# Designing a minibinder for a DjlA domain protein

The target is a co-chaperone DjlA N-terminal domain-containing protein from Thermoplasmata.

Target sequence: MTQFDDICKEFEQLDPATFGAILREKSASVLSALSAITEDEETGAQVFLDFILMSMAADGKLAEAEFNLIKPGLEAFMGQEVPFEEAKRIFNKLQLNTNENKNVVDFMVDLLGQVSPQMKIDIITVCMLICAVDGRISGKEKAWIRQLIAE

Starting binder sequence: NEEEEEEKDFLFILFLFKPLIKVLIKQIIKLSKKKDEESKKKIKKYKEAAKILLNQLIDFTSDEDIKKILKDMIEVVDKLN

All structures and outcomes here are computed predictions, and none has been confirmed by experiment.

## 1. Variant p.Phe60Asn

Q: What does p.Phe60Asn, in the binder's second helix, do to the starting design?

A: The variant ranks worse. Phe60 lies against the target's Lys93 and Leu94, whereas asparagine offers only a hydrogen bond to Lys93. That bond probably cannot replace the ring's nonpolar cover. The starting design remains the current lead.

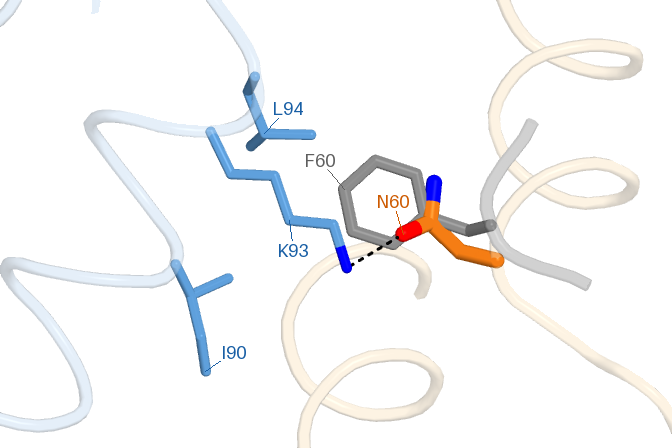
The binder's p.Phe60Asn, old side chain in gray and new in orange, with target Ile90, Lys93 and Leu94 in blue. Dashes in these pictures mark polar contacts in a single prediction; the discussion ignores those that don't recur across predictions.

## 2. Variant p.Leu16Trp

Q: How does p.Leu16Trp, in the binder's first helix, fare?

A: It is predicted to impair binding and is dropped. Leu16 touches the target's Leu53 and Phe91. Tryptophan keeps Leu53, loses Phe91 and reaches Leu49, Asp50 and Ile70. Despite this wider reach, the large, rigid ring may fit the site less comfortably.

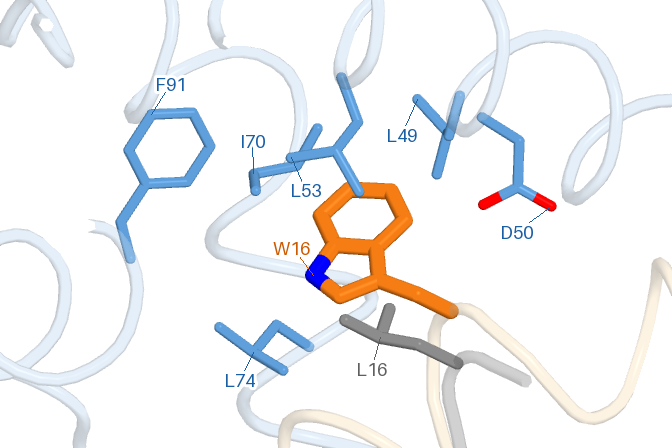
Position 16 with p.Leu16Trp, among target Leu49, Asp50, Leu53, Ile70 and Phe91.

## 3. Variant p.Leu24Ile, p.Ser39Ala, p.Gln56Lys

Q: What follows from combining p.Leu24Ile in helix 1 with p.Ser39Ala and p.Gln56Lys in helix 2?

A: The ranking is essentially unchanged, so the current lead stays. Binder residue 24 meets the target's Phe107 either way, and residue 39 has no lasting contact. Lys56 retains glutamine's contacts with target Leu94 and Leu96, adding a hydrogen bond to the Gln95 backbone and a salt bridge to Glu100. Meanwhile, binder Leu20 and Ala49 lose touch with target Asp50 and Val104, respectively.

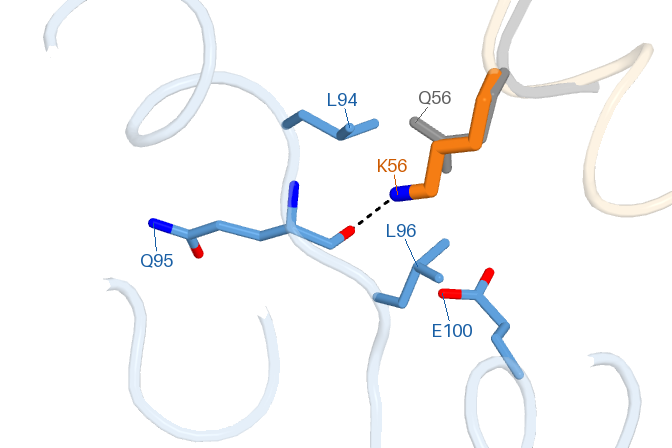
The p.Gln56Lys substitution beside target Leu94, Gln95, Leu96 and Glu100.

## 4. Variant p.Phe15Met, p.Phe17Trp

Q: How do p.Phe15Met and p.Phe17Trp, both in helix 1, affect the design?

A: The pair is predicted to be tolerated, without benefit, and is not kept. Met15 touches the target's Met78 in place of Gln46, Leu74 and Phe77. Trp17 trades target Leu94 for Asp50 and Met54. Both changes may be harmless, or one may offset the other.

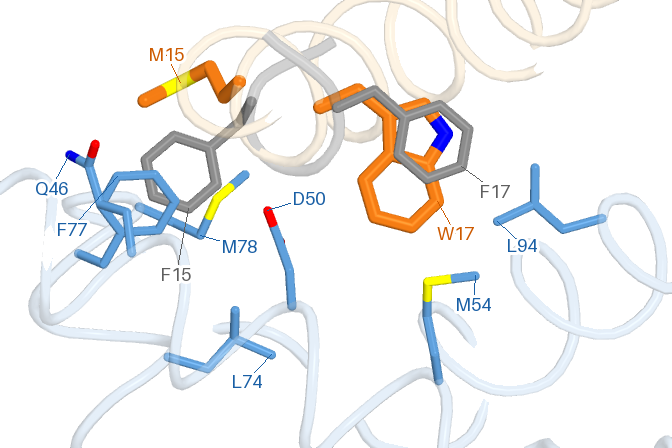
The p.Phe15Met and p.Phe17Trp substitutions near target Gln46, Asp50, Met54, Phe77, Met78 and Leu94.

## 5. Variant p.Leu24Ile

Q: What does p.Leu24Ile do alone?

A: It ranks far better and becomes the current lead. Both isomers rest against the target's Phe107, and the only added contact is a backbone hydrogen bond from binder Ala49 to target Asn103. The contacts do not explain so large a gain, though isoleucine's earlier branching may suit the ring. Its companions in variant 3 apparently masked the benefit.

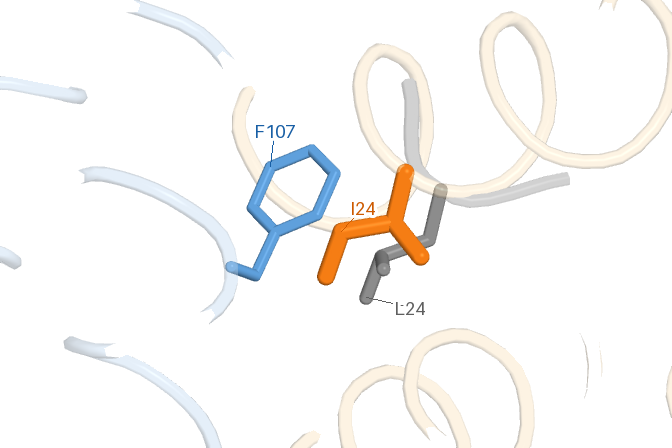
The p.Leu24Ile substitution next to target Phe107.

## 6. Variant p.Val23Leu, p.Gln56Tyr

Q: What happens with p.Val23Leu in helix 1 and p.Gln56Tyr in helix 2?

A: Together they are predicted to improve binding, and both are carried forward. Leu23 keeps valine's target partners, Phe107 and Leu111. Gln56 touches target Leu94 and Leu96 and bonds to the Gln95 backbone. Tyr56 instead lies against Met54, Leu94 and Asn101, with hydrogen bonds to Asn101 and the Leu94 backbone. A ring bearing a hydroxyl plausibly suits this partly polar site, but the credit cannot be divided between the substitutions.

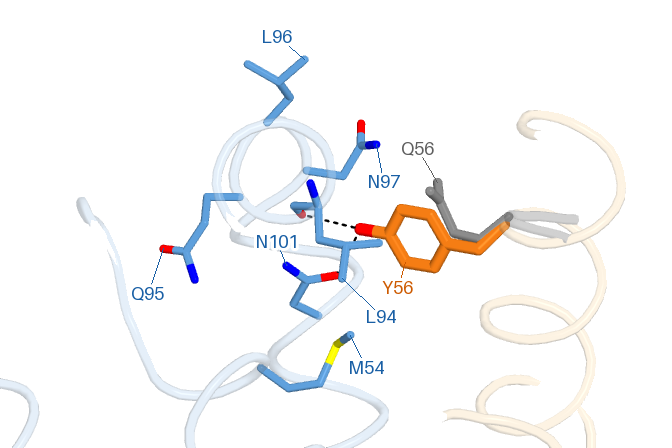
The p.Gln56Tyr substitution among target Met54, Leu94, Gln95, Leu96 and Asn101.

## 7. Variant p.Leu16Phe

Q: How does p.Leu16Phe compare with the current lead?

A: It is computed to be unfavorable, so leucine stays. In the current lead, Leu16 meets the target's Leu49 and Asp50; phenylalanine meets Leu49, Ile70, Leu74 and Phe91. Nearby, binder Leu20 loses target Val47 and Met108, and binder Phe12 loses target Phe67. As with tryptophan, the likely problem is a bulky ring that shifts how the helix sits.

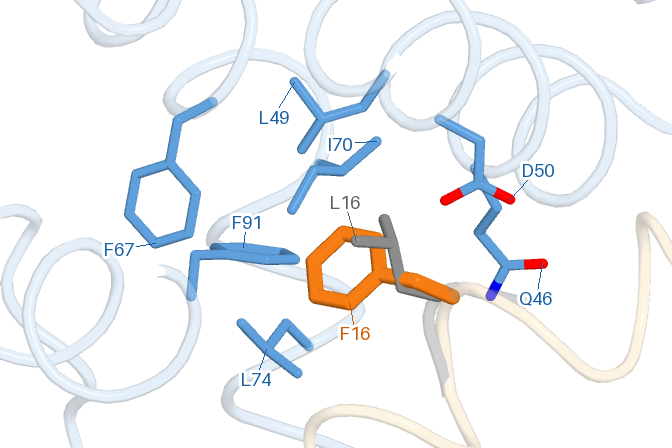
Position 16 with p.Leu16Phe, near target Leu49, Asp50, Ile70, Leu74 and Phe91.

## 8. Variant p.Phe17His, p.Ile52Thr, p.Glu64Lys

Q: What is the effect of p.Phe17His, p.Ile52Thr and p.Glu64Lys, one in each of helices 1, 2 and 3?

A: This variant ranks better and takes over as the current lead. Phe17 touches the target's Asp50, Met54 and Leu94; His17 keeps Met54 and hydrogen-bonds to Asp50. Thr52 preserves isoleucine's contacts with target Glu100 and Val104, gives up Asn103 and bonds to the Glu100 backbone. Residue 64 stays clear of the target. Supplying partners for polar target groups may help, although no substitution is tested alone.

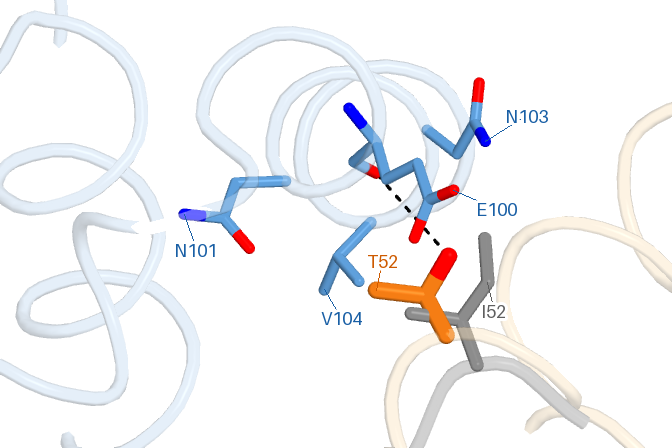
The p.Ile52Thr substitution beside target Glu100, Asn101, Asn103 and Val104.

## 9. Variant p.Phe12Gln

Q: What does p.Phe12Gln do in helix 1?

A: The substitution is predicted to be damaging and is discarded. Phe12 spans the target's Leu74, Met78 and Ile90, while glutamine holds only Met78. Binder Phe15 also loses target Met78. A polar amide seems a poor match for this hydrophobic patch.

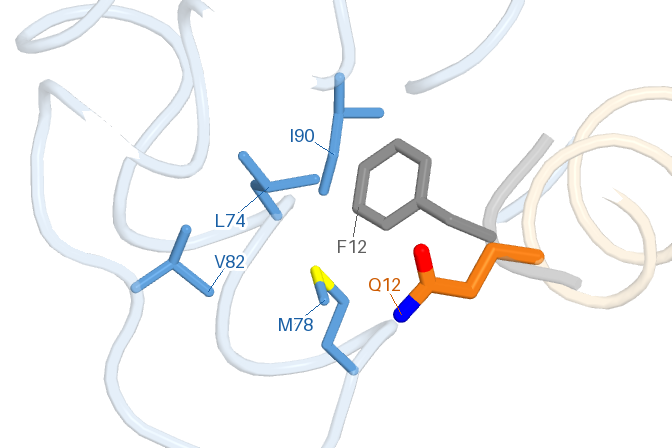
The p.Phe12Gln substitution facing target Leu74, Met78, Val82 and Ile90.

## 10. Variant p.His17Phe, p.Tyr56Lys

Q: How does the design respond to p.His17Phe with p.Tyr56Lys?

A: It ranks worse, and the current lead stands. Phe17 touches the target's Met54 and Leu94 but cannot make histidine's hydrogen bond to Asp50. Lys56 keeps both interactions with target Leu94 and gains a salt bridge to Glu100, yet loses Met54 and Asn101. Either set of losses could be responsible.

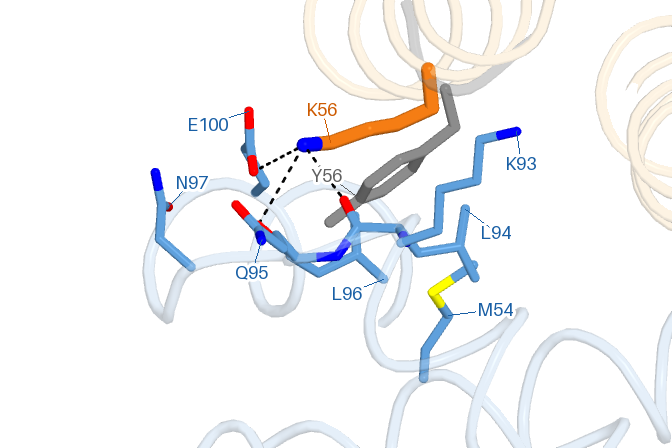
The p.Tyr56Lys substitution near target Met54, Leu94 and Glu100.

## 11. Variant p.Ile24Val, p.Lys42Leu

Q: What comes of p.Ile24Val in helix 1 plus p.Lys42Leu in helix 2?

A: The combination is computed to be unfavorable and is set aside. Val24 still reaches the target's Phe107, with one carbon fewer. Leu42 only grazes target Asp110, where lysine forms a salt bridge. Binder Leu23 also loses target Val47. Looser packing, the missing charge pair or both may account for the decline.

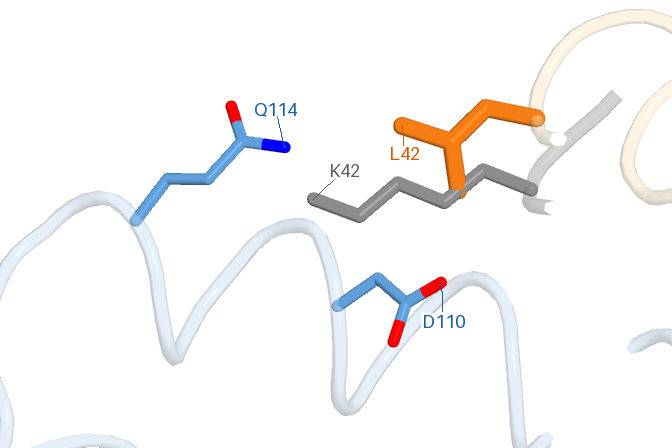
The p.Lys42Leu substitution beside target Asp110 and Gln114.

## 12. Variant p.Phe12Leu, p.Tyr56Phe

Q: Where do p.Phe12Leu and p.Tyr56Phe leave the design?

A: It ranks worse, so neither is adopted. Leu12 keeps the target's Met78 and Ile90 but no longer reaches Leu74. Phe56 retains tyrosine's packing against target Met54, Leu94 and Asn101, yet without the hydroxyl both hydrogen bonds disappear. Each change removes a plausibly useful interaction, and their costs cannot be separated.

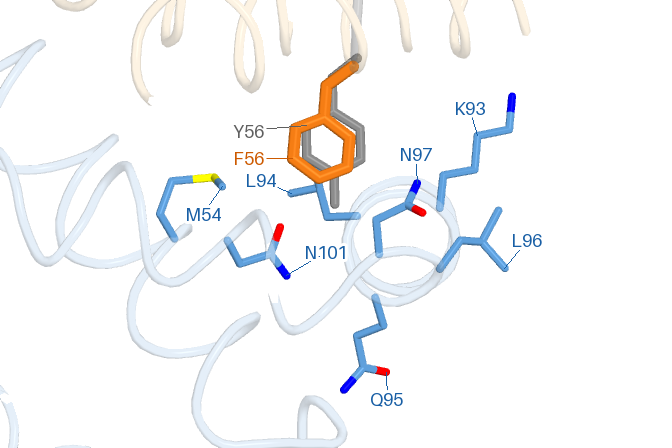
The p.Tyr56Phe substitution among target Met54, Leu94 and Asn101.

## 13. Variant p.Glu5Arg

Q: What does the charge reversal p.Glu5Arg do near the start of helix 1?

A: It is computed to be neutral, and the current lead keeps glutamate. Glu5 forms a salt bridge with the target's Arg89. Arginine still touches that residue but brings like charges together. The bridge evidently matters little, perhaps because flexible side chains near a helix end can adjust.

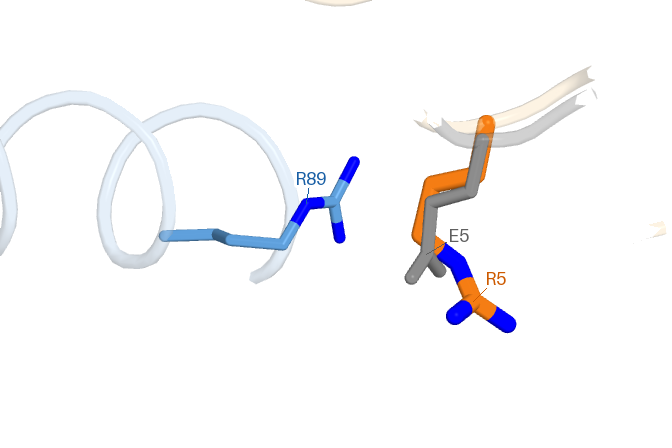
The p.Glu5Arg substitution next to target Arg89.

## 14. Variant p.His17Phe, p.Pro19Asn, p.Tyr56Gln

Q: How do p.His17Phe, p.Pro19Asn and p.Tyr56Gln perform together?

A: They are predicted to impair binding and are not retained. Phe17 touches the target's Asp50, Met54 and Leu94 but lacks the hydrogen bond to Asp50. In helix 1, Pro19 rests against target Gln46, whereas Asn19 bonds to it and touches Thr43. Gln56 preserves hydrogen bonds to target Asn101 and the Leu94 backbone but loses packing against Met54 and Asn101. Those bonds alone may not replace tyrosine, though the other substitutions cloud this inference.

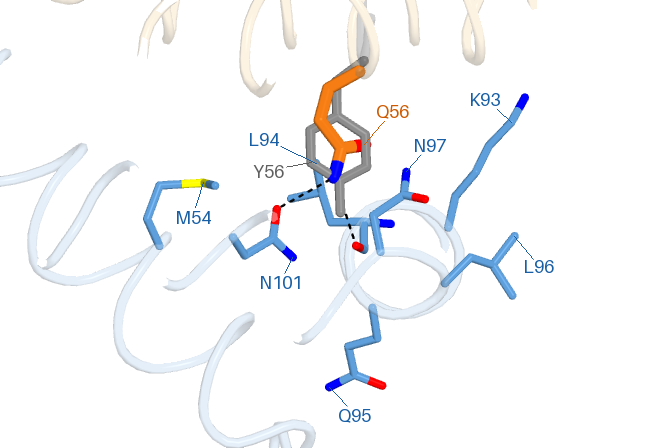
The p.Tyr56Gln substitution near target Met54, Leu94 and Asn101.

## 15. Variant p.Lys45Arg

Q: What is the result of p.Lys45Arg in helix 2?

A: The ranking hardly moves, so lysine stays. Lys45 just brushes the target's Glu151, while arginine forms a salt bridge with Asp110. Binder Lys42 already pairs with that aspartate in the current lead, so another partner may add little. Binder Leu16 also loses target Leu49 and Leu53, which could offset a gain.

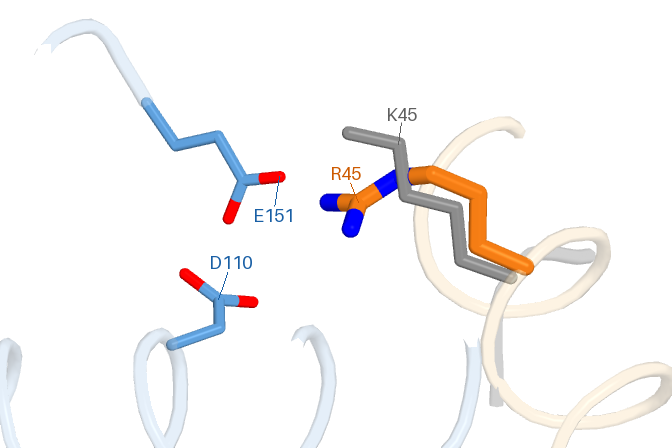
The p.Lys45Arg substitution with target Asp110 and Glu151.

## 16. Variant p.Ile13Tyr, p.Lys45Asn

Q: What happens when p.Ile13Tyr in helix 1 joins p.Lys45Asn?

A: The pair ranks worse, leaving the current lead in place. Tyr13 keeps isoleucine's contact with the target's Leu94, adds Leu53 and hydrogen-bonds to Thr98. Asn45 gives up lysine's faint contact with target Glu151. Binder Asp9 and Phe15 lose target Ile90 and Met78, respectively. The larger ring may disturb helix 1, but its effect is not isolated.

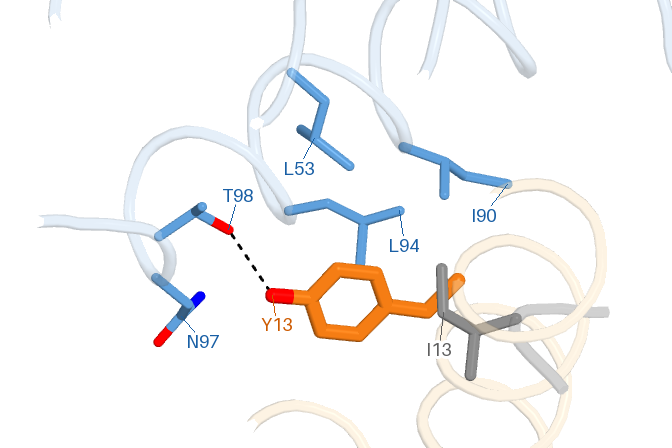
The p.Ile13Tyr substitution among target Leu53, Ile90, Leu94 and Thr98.

## What this target wants from a binder

The best design is variant 8, which carries p.Phe17His, p.Val23Leu, p.Leu24Ile, p.Ile52Thr, p.Gln56Tyr and p.Glu64Lys. It ranks far better than the start, and its interface is predicted with confidence.

Final binder sequence: NEEEEEEKDFLFILFLHKPLIKLIIKQIIKLSKKKDEESKKKIKKYKEAAKTLLNYLIDFTSDKDIKKILKDMIEVVDKLN

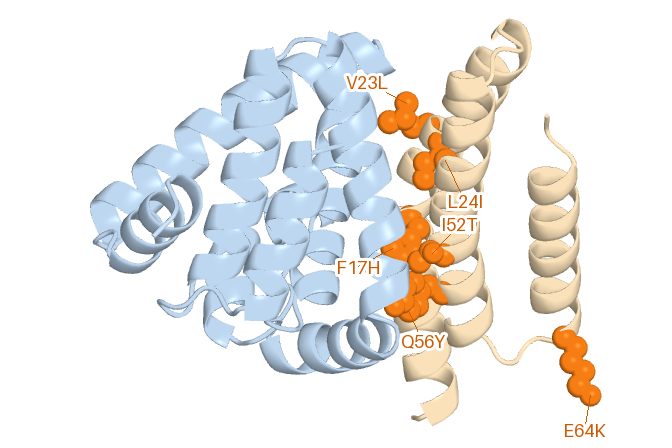
The final complex, with the target in pale blue, the binder in pale orange and side chains that differ from the start as orange spheres.

The predictions favor hydrophobic side chains of well-matched shape along binder helix 1: phenylalanine at 12 for target Leu74, Met78 and Ile90, leucine at 16 for Leu49 and Leu53, and isoleucine at 24 for Phe107, the clearest single gain. Binder Leu20 and Leu23 also meet Phe107. In helix 2, Phe60 covers target Ile90 and Lys93.

Where the target presents polar groups, the predictions favor side chains that both pack and hydrogen-bond: His17 for target Asp50, Thr52 for the Glu100 backbone, and Tyr56 for Asn101 and the Leu94 backbone. These preferences rest on combined substitutions and are less certain, as is the value of binder Lys42 opposite target Asp110.

The predictions argue against aromatic bulk at binder position 16 and polar amides at 12 or 60. Salt bridges from positions 5 and 45 make little computed difference, and extra contacts alone do not ensure a better design.